# Designing a minibinder against a Brassicaceae MATH domain-containing protein

A lone tryptophan stands near the start of a helix in the target, a MATH domain-containing protein from Brassicaceae. Beside it, another helix presents a strip of leucine, isoleucine and methionine side chains edged with amides. A 91-residue minibinder is modelled across this site. All structures and outcomes here are computed, not measured.

Target sequence: MASDFSLKNQQLRNAYMGVLLNLIMTLCQSPKELTMDDLNKADRTVLDLTKAGFKLHWLRQKLDEAFMKKEKKREIRAQIRLLEEKVKKRKLSLSDLESDLKKQKDAALATETSFDFCDIV

Starting binder: DSFISAEQIERLVNNGGIEPFLEPLFKLVLENPSPDTYRQFIKVLKRILKYLKKRSKENSSPEIQSQIELIELQIEALEEMLEELEEEESS

Backbone model:
């Protein structure tokens, strides 16, 4: 009874260790930036293993750093989009003003063409 | 049984060697010093060693040989630490 229970606990600990090692291998082998889905799956795994009794302070720290980098990139992208939208609006306003200016110049030229001051003499 | 696939080991060796992988495992050992942790770490290192020795027979290089020697030293050190830990428990 007790030794059978002890063997099952050892098998469970070995399975958790395997999950942890696979997570580390996956995180170390990703040459591209990890996706938010990758980070969320890693976060769940670290949480579950911590509840199982593993001390994962270093890995928790590295994962938190990765989340912070992701959030900072999102903030920068949001700022870029806001600026791009602002530039677009100002370009449209400039285009409208240029069109209005052209209309007035064309109207002035039409007035000069139909009434040539040099013909008075 | 097989916690780490052969494909994962191949990618680890090909993506810049084993050293970046060893640091996280060392931190794990430091934070969780137990016979189970030492045994699992030793098992993983022995699998990496087997792959490196196979690769060395196909395409030997000083870099591969250096990695083999590093892994062998790490395994030996961990086995000594495991023995010391198990002796303390039986004393």
């Amino acid at each position: 009874m007790a030794s059978d229970f002890s063997l099952k606990n050892q098998q469970l600990r070995n399975a958790y260790m395997g999950v942890l090692l696979n997570l580390i291998m996956t995180l170390c082998q990703s040459p591209k930036e990890l996706t938010m889905d990758d980070l969320n799956k890693a976060d769940r795994t670290v949480l579950d293993l911590t509840k199982a009794g593993f001390k994962l302070h270093w890995l928790r720290q590295k994962l938190d750093e990765a989340f912070m980098k992701k959030e900072k990139k999102r903030e920068i992208r949001a700022q870029i989009r806001l600026l791009e939208e602002k530039v677009k609006k100002r370009k449209l306003s400039l285009s409208d003003l240029e069109s209005d200016l052209k209309k007035q110049k064309d109207a002035a030229l039409a007035t000069e063409t139909s009434f040539d001051f040099c013909d008075i003499v | 049984d097989s916690f780490i696939s052969a494909e994962q080991i191949e990618r680890l060796v090909n993506n810049g060697g084993i050293e970046p992988f060893l640091e996280p495992l060392f931190k794990l050992v430091l934070e969780n010093p137990s016979p189970d942790t030492y045994r699992q770490f030793i098992k993983v290192l022995k699998r990496i060693l087997k792959y490196l020795k196979k690769r060395s027979k196909e395409n030997s290089s000083p870099e591969i040989q250096s990695q083999i020697e590093l892994i062998e030293l790490q395994i030996e050190a961990l086995e000594e630490m495991l023995e010391e830990l198990e002796e303390e428990e039986s004393s």

The binder's opening loop and first helix lie along target N14 to Q29. Its second helix runs past target I24 to the tryptophan, W58, and its third approaches target Q10, N14 and M17. The starting design is the first running best.

## 1. I4K and D36N

Relative to the running best, I4K with D36N makes a much poorer predicted binder, with no reliable placement on the target. Binder I4 originally rests against target L21, N22 and M25, while binder D36 hydrogen-bonds to target Q10. A charged lysine probably suits that largely hydrophobic patch badly, though D36N may share the blame.

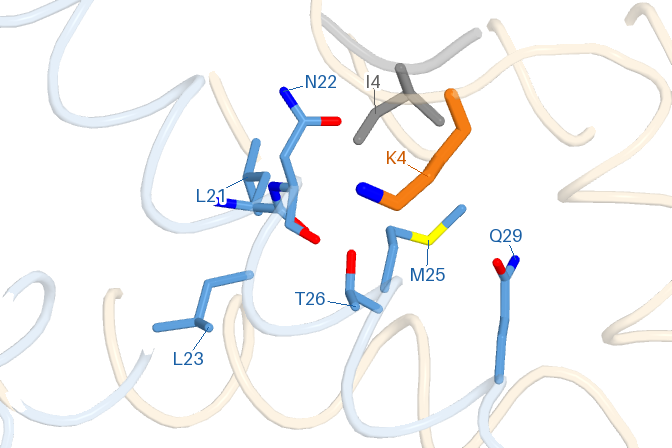
I4K overlaid on the earlier pose near target L21, N22 and M25, with the old side chain gray, the new one orange and target residues blue. Throughout, dashed lines are the polar contacts of just the one model drawn; the discussion ignores those that don't recur across predictions.

## 2. Q8A and N15H

Computed against the running best, Q8A with N15H is negative for binding and leaves the pose uncertain. Binder Q8 originally hydrogen-bonds to target N22 and, through its backbone, to Q29, which binder N15 only grazes. Alanine cannot make side-chain hydrogen bonds, a plausible cost that the pairing leaves unproven.

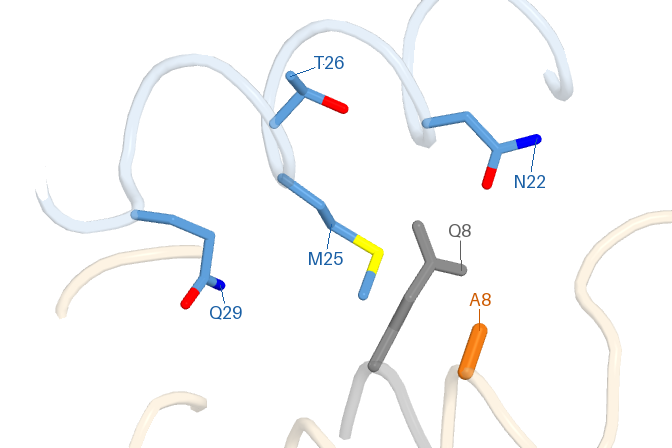
Q8A beside target N22, M25, T26 and Q29.

## 3. F3Y and P20R

On this prediction, F3Y with P20R would make binding stronger, and both changes carry forward. Binder Y3 keeps the phenylalanine's contact with target G18 and its backbone hydrogen bond to N22, trading N14 for A15. Where proline only brushes target C28, binder R20 reaches its backbone with a hydrogen bond. Binder F41 also replaces binder L25 against target L21. The new bond is an appealing explanation, but neither change is isolated.

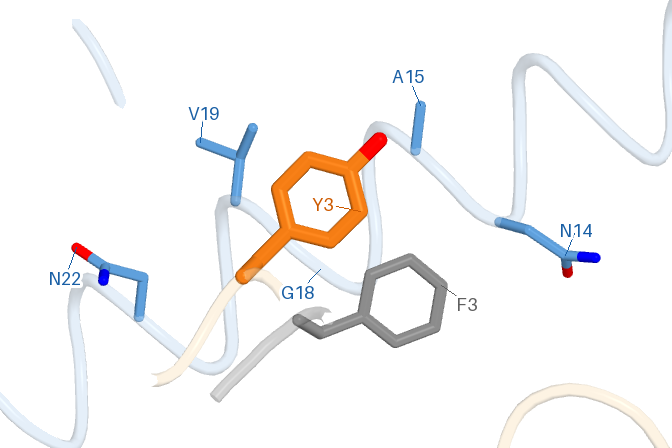
F3Y beside target N14, A15, G18 and N22.

## 4. E31Q

Once E31Q is introduced, the binder is predicted to hold more weakly. Binder E31 hydrogen-bonds to the backbone of target H57 and W58. Glutamine bonds instead to the K55 backbone and to W58, and binder N32 loses hold of target K55. Exposed backbone NH groups at the start of a helix favor a negative acceptor, so a neutral amide is probably a poorer cap.

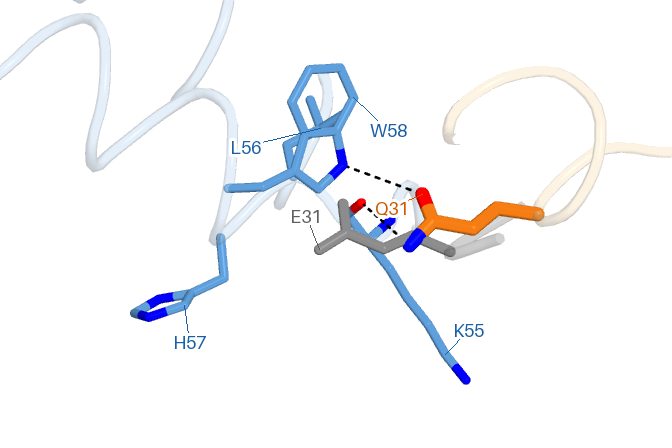
E31Q beside target K55, L56, H57 and W58.

## 5. Y3L

The Y3L variant looks like a wash in the model, so tyrosine stays. Leucine moves from target A15 and G18 to M17 and gives up the backbone hydrogen bond to N22. Binder F21 takes over from binder F41 against target L21. The opening loop seems able to settle in more than one way.

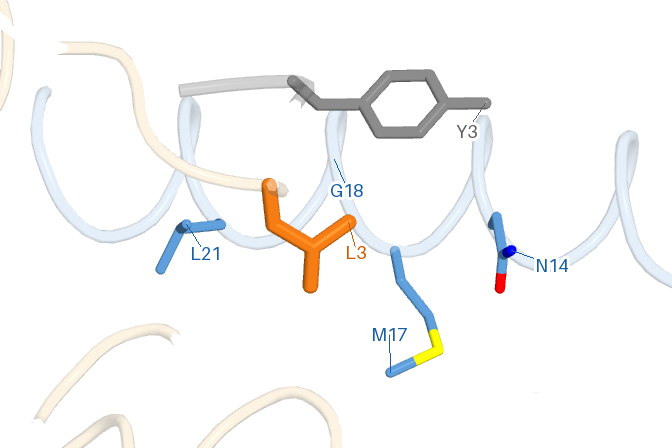
Y3L near target N14, M17, G18 and L21, with the old binder overlaid on the new pose.

## 6. E23A and L28Y

The E23A and L28Y variant is dropped, with far worse predicted binding and no dependable pose. In the running best, binder E23 leans on target W58 and binder L28 on target L20. Tyrosine may be too bulky and polar for the leucine's place, while alanine may leave the tryptophan less covered.

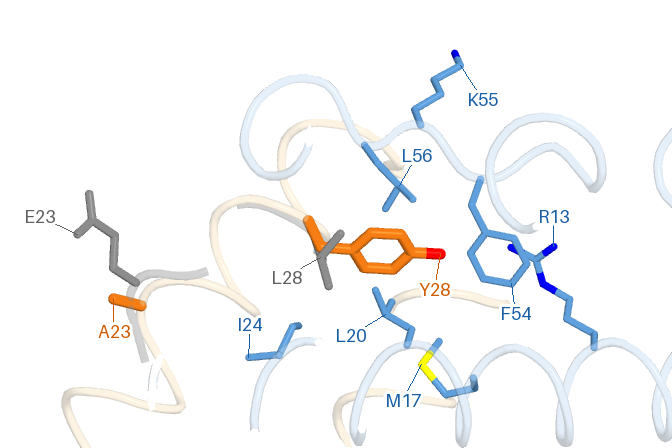
L28Y and E23A, with target M17, L20, I24, F54 and L56 drawn.

## 7. L12Y and N15I

L12Y with N15I makes a far poorer predicted binder than the running best, and the model cannot dock it convincingly. Binder L12 had sat against target M25, with binder N15 skimming target S30 and P31. A large ring could crowd the methionine, and a branched hydrophobe could be awkward beside the loop; the causes cannot be separated.

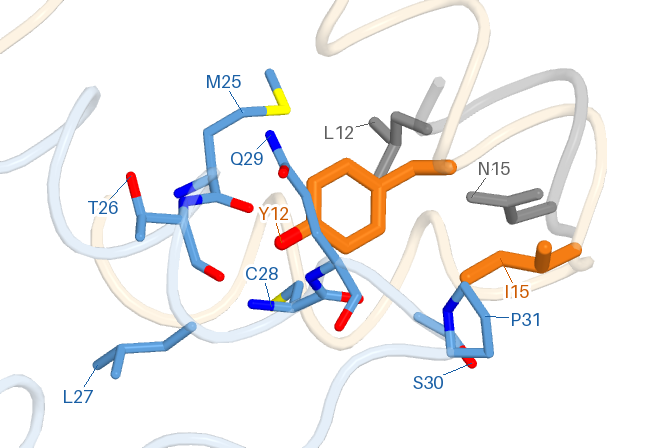
L12Y and N15I overlaid on the earlier pose near target M25, Q29, S30 and P31.

## 8. P24A

The computed outcome of P24A is positive for binding, and it joins the running best. Binder A24 touches target I24 and W58 just as proline does, while binder D36 loses its hydrogen bond to target Q10. The contacts do not explain the gain. Alanine may let the second helix form more regularly while remaining small enough to fit.

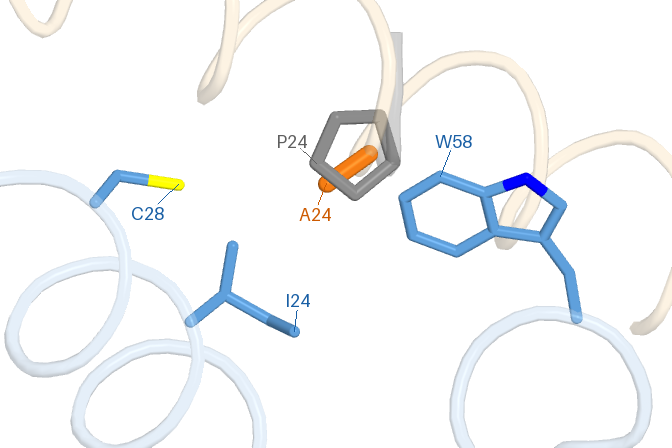
P24A beside target I24, C28 and W58.

## 9. Y3F and D36E

By prediction, Y3F with D36E would leave binding no different, and neither is kept. Binder F3 retains the tyrosine's contacts with target A15, G18 and N22 and adds V19. Binder 36 stays marginal, brushing target Q10 and N14 instead of Q10 and R13. The tyrosine hydroxyl appears dispensable, hinting that P20R mattered more in variant 3.

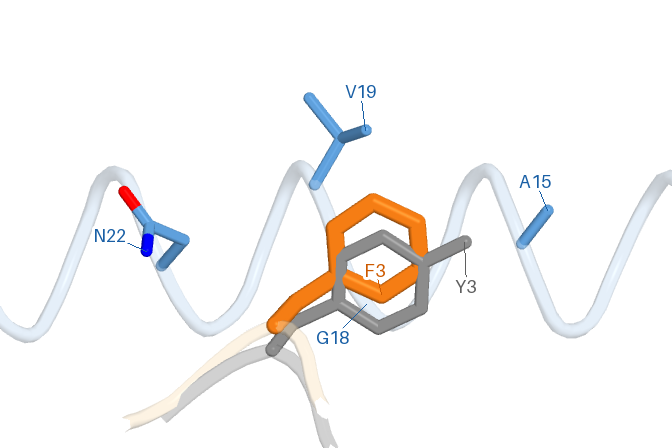
Y3F beside target A15, G18, V19 and N22.

## 10. R11Q

With R11Q introduced, the modelled binder is neither tighter nor weaker, so arginine remains. Glutamine still lies against target Q29 but loses the arginine's hydrogen bond to it, and binder Q8 now touches Q29 too. That bond seems to contribute little, or the added contact offsets it.

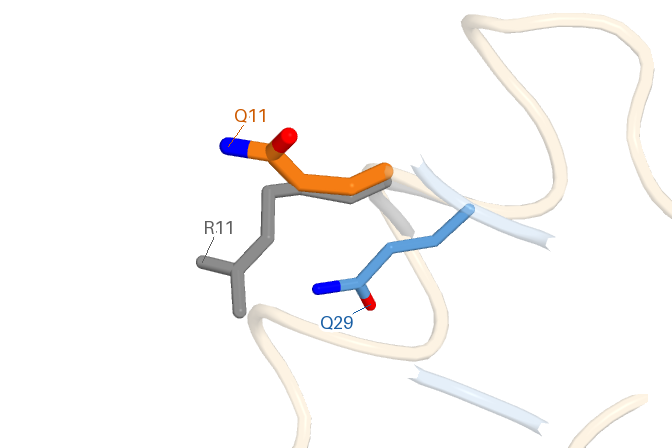
R11Q beside target Q29.

## 11. L12P and Q40V

The L12P and Q40V variant looks like a step backward in the prediction. Binder L12 spans target M25, C28 and Q29, whereas proline scarcely reaches M25. Binder V40 keeps target M17 but loses the glutamine's hydrogen bond to N14, and binder Y3 slips from target A15, G18 and N22 toward N14. Proline, which removes packing and can distort a helix, is the likelier culprit.

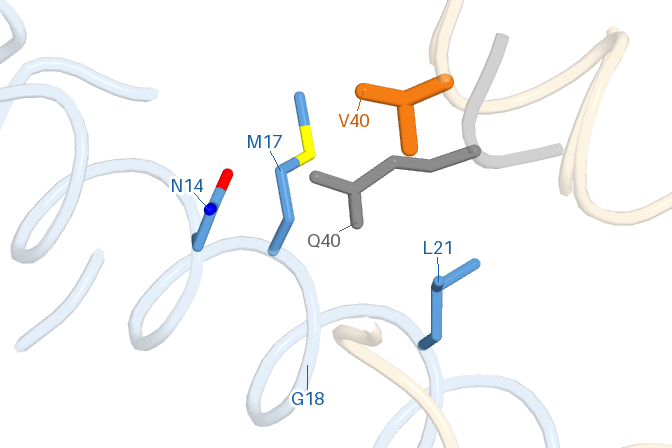
Q40V beside target N14, M17, G18 and L21.

## 12. R20I and A24V

The R20I and A24V variant is set aside, as it is expected to bind worse. Binder I20 touches target C28 and P31 but cannot make the arginine's hydrogen bond to the C28 backbone. Binder V24 meets target I24 and W58 as alanine does. The lost bond or valine's poorer fit in a helix could be responsible, and new contacts with target Q29 and Q10 do not make up the difference.

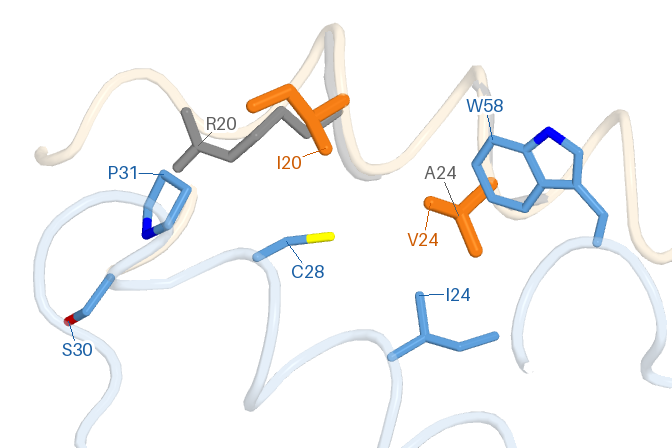
A24V and R20I beside target I24, C28, P31 and W58.

## 13. A24V and E31Q

Against the running best, A24V with E31Q makes a much poorer predicted binder. Binder V24 keeps target I24 and W58, but binder Q31 loses the glutamate's backbone bonds and only skims target K55 through W58. The drop is larger than with E31Q alone, suggesting that valine adds to the harm, although the underlying design has also changed.

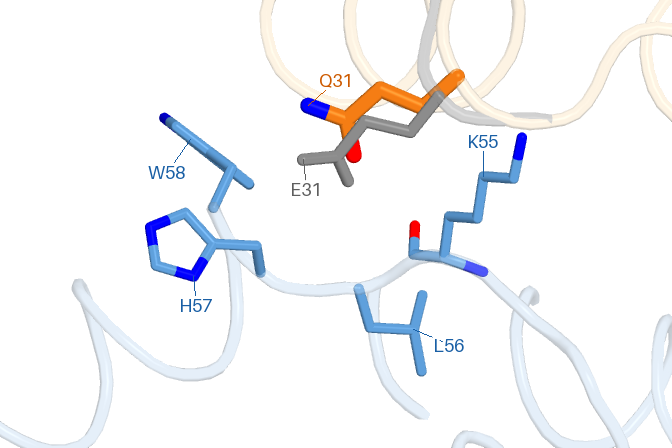
E31Q with target K55 through W58.

## 14. Y3R and N32H

Computed together, Y3R and N32H are negative for binding. Binder R3 keeps the backbone bond to target N22 but leaves A15 and G18. Binder H32 exchanges the asparagine's hydrogen bond to the target K55 backbone for contact with M17 and F54. Binder E31, though unchanged, loses its bonds to the target H57 and W58 backbone. Disturbing that cap may be the main cost.

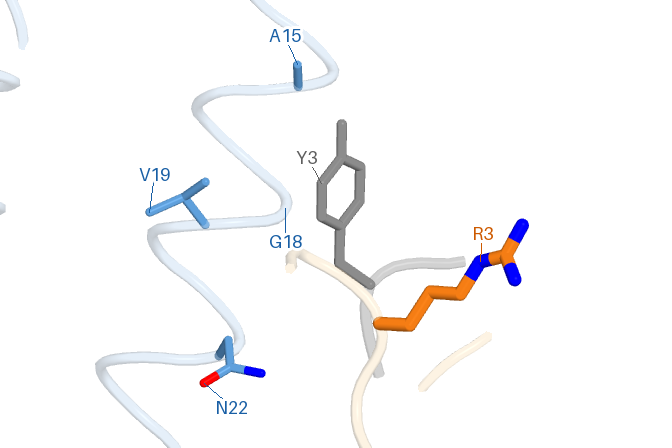
Y3R beside target A15, G18, V19 and N22.

## 15. I9V and K27Y

On this prediction, I9V with K27Y would make no real difference to binding, and the running best stands. Shortening binder I9 removes a faint touch on target M25, which binder Q8 also leaves. Binder Y27 lies against target W58 as lysine does, so a ring seems to offer little over lysine's hydrocarbon stem.

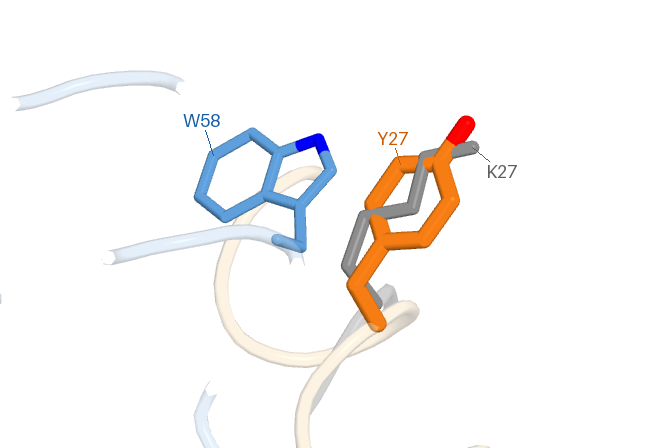
K27Y beside target W58.

## 16. F21A and L28R

Once F21A and L28R are introduced, predicted binding is far weaker and no trustworthy pose emerges. Binder F21 had covered target I24, M25 and C28, and binder L28 had met target L20 and I24. One change would hollow out the hydrophobic center and the other put a charge into it; either could be enough.

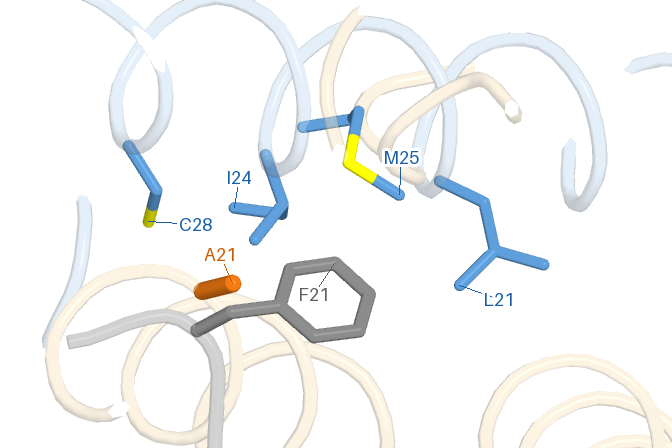
F21A overlaid on the earlier pose near target L21, I24, M25 and C28.

## 17. E23Q and E31Q

The E23Q and E31Q variant looks like a large step backward in the model. Binder Q23 loses the glutamate's steady contact with target W58, and binder Q31 again only grazes target K55 through W58. Fresh hydrogen bonds from binder Q8 to target T26 and binder Q40 to the target backbone bring no rescue. The grip around the tryptophan apparently matters more.

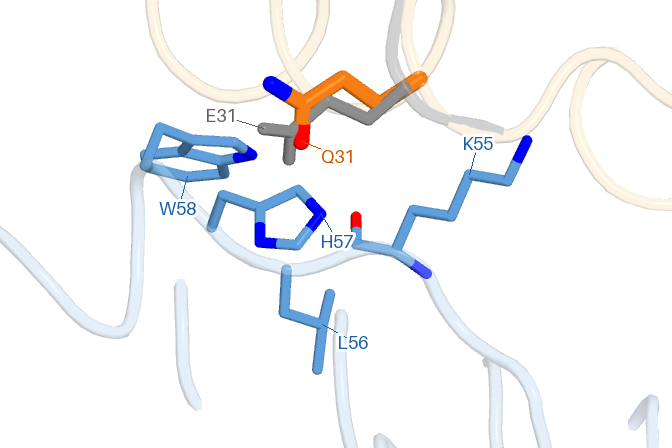
E31Q near target K55, L56, H57 and W58.

## 18. Y3I and K27W

The Y3I and K27W variant brings no predicted gain or loss and is not adopted. Binder I3 keeps target G18 and the backbone bond to N22, gives up A15, and rests against V19 and N22. Binder W27 takes over the lysine's contact with target W58, and binder D36 regains its bond to target Q10. Both changed positions again appear tolerant.

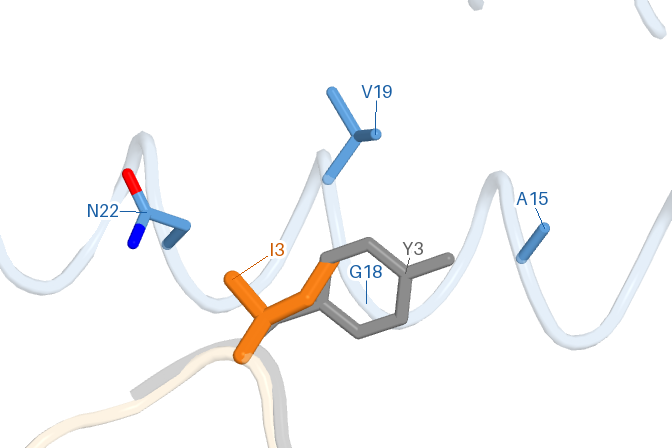
Y3I beside target A15, G18, V19 and N22.

## 19. L28I and Q40A

Relative to the running best, L28I with Q40A makes a better predicted binder, and both are kept. Binder I28 retains target L20 and I24 and adds L56. Binder A40 still meets target M17 but gives up the hydrogen bond to N14. Binder Y3 shifts from target A15 onto M17 and L21, binder F41 gains target L20, and binder T37 leaves M17. Alanine may make room for closer hydrophobic packing, but the credit belongs to the pair.

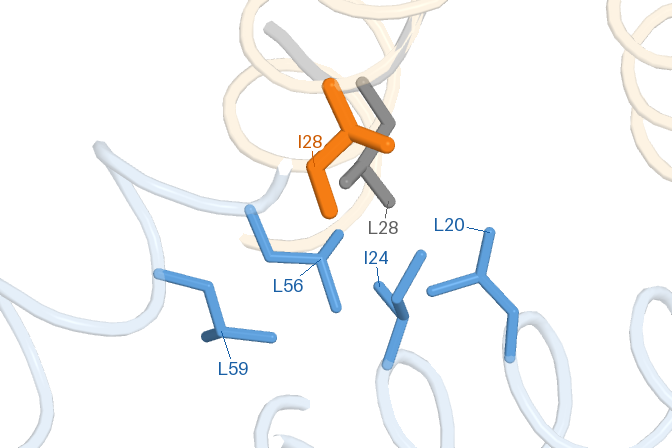
L28I beside target L20, I24, L56 and L59.

## What this target wants

The best design overall is variant 19, carrying F3Y, P20R, P24A, L28I and Q40A. It is predicted to bind far better than the start, with a confidently modelled interface.

Final binder: DSYISAEQIERLVNNGGIERFLEALFKIVLENPSPDTYRAFIKVLKRILKYLKKRSKENSSPEIQSQIELIELQIEALEEMLEELEEEESS

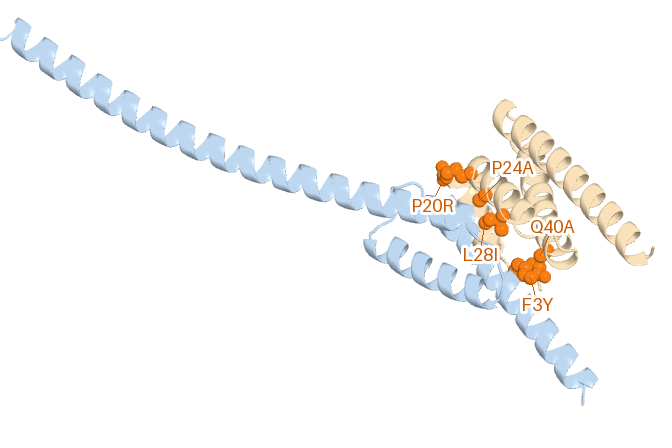
The final complex, with the target pale blue, the binder pale orange and side chains that differ from the start as orange spheres.

The predictions favor a closely fitted hydrophobic face over target L20, L21, I24 and M25. Binder I4, L12, F21 and I28 supply it, backed by F41 and V44. Variants that put charge, tyrosine, proline or alanine into those first four positions all fare worse, though each carries a second change.

At the tryptophan end, the clearest preferences are glutamate at binder 31, capping the target H57 and W58 backbone, and alanine at binder 24. Asparagine at binder 32, bonded to the target K55 backbone, and glutamate at binder 23, against target W58, also seem worth preserving. Glutamine at binder 31 is consistently unfavorable, and proline or valine at binder 24 is best avoided.

On thinner evidence, the models favor binder R20 bonded to the target C28 backbone, binder Q8 bonded to target N22, and a small residue at binder 40 over target M17. Binder 3 accepts several aromatic or aliphatic side chains, binder 11 tolerates glutamine, and binder 27 takes lysine or a large ring. Added hydrogen bonds at the margins do not appear to repay damage to the hydrophobic face or the glutamate cap.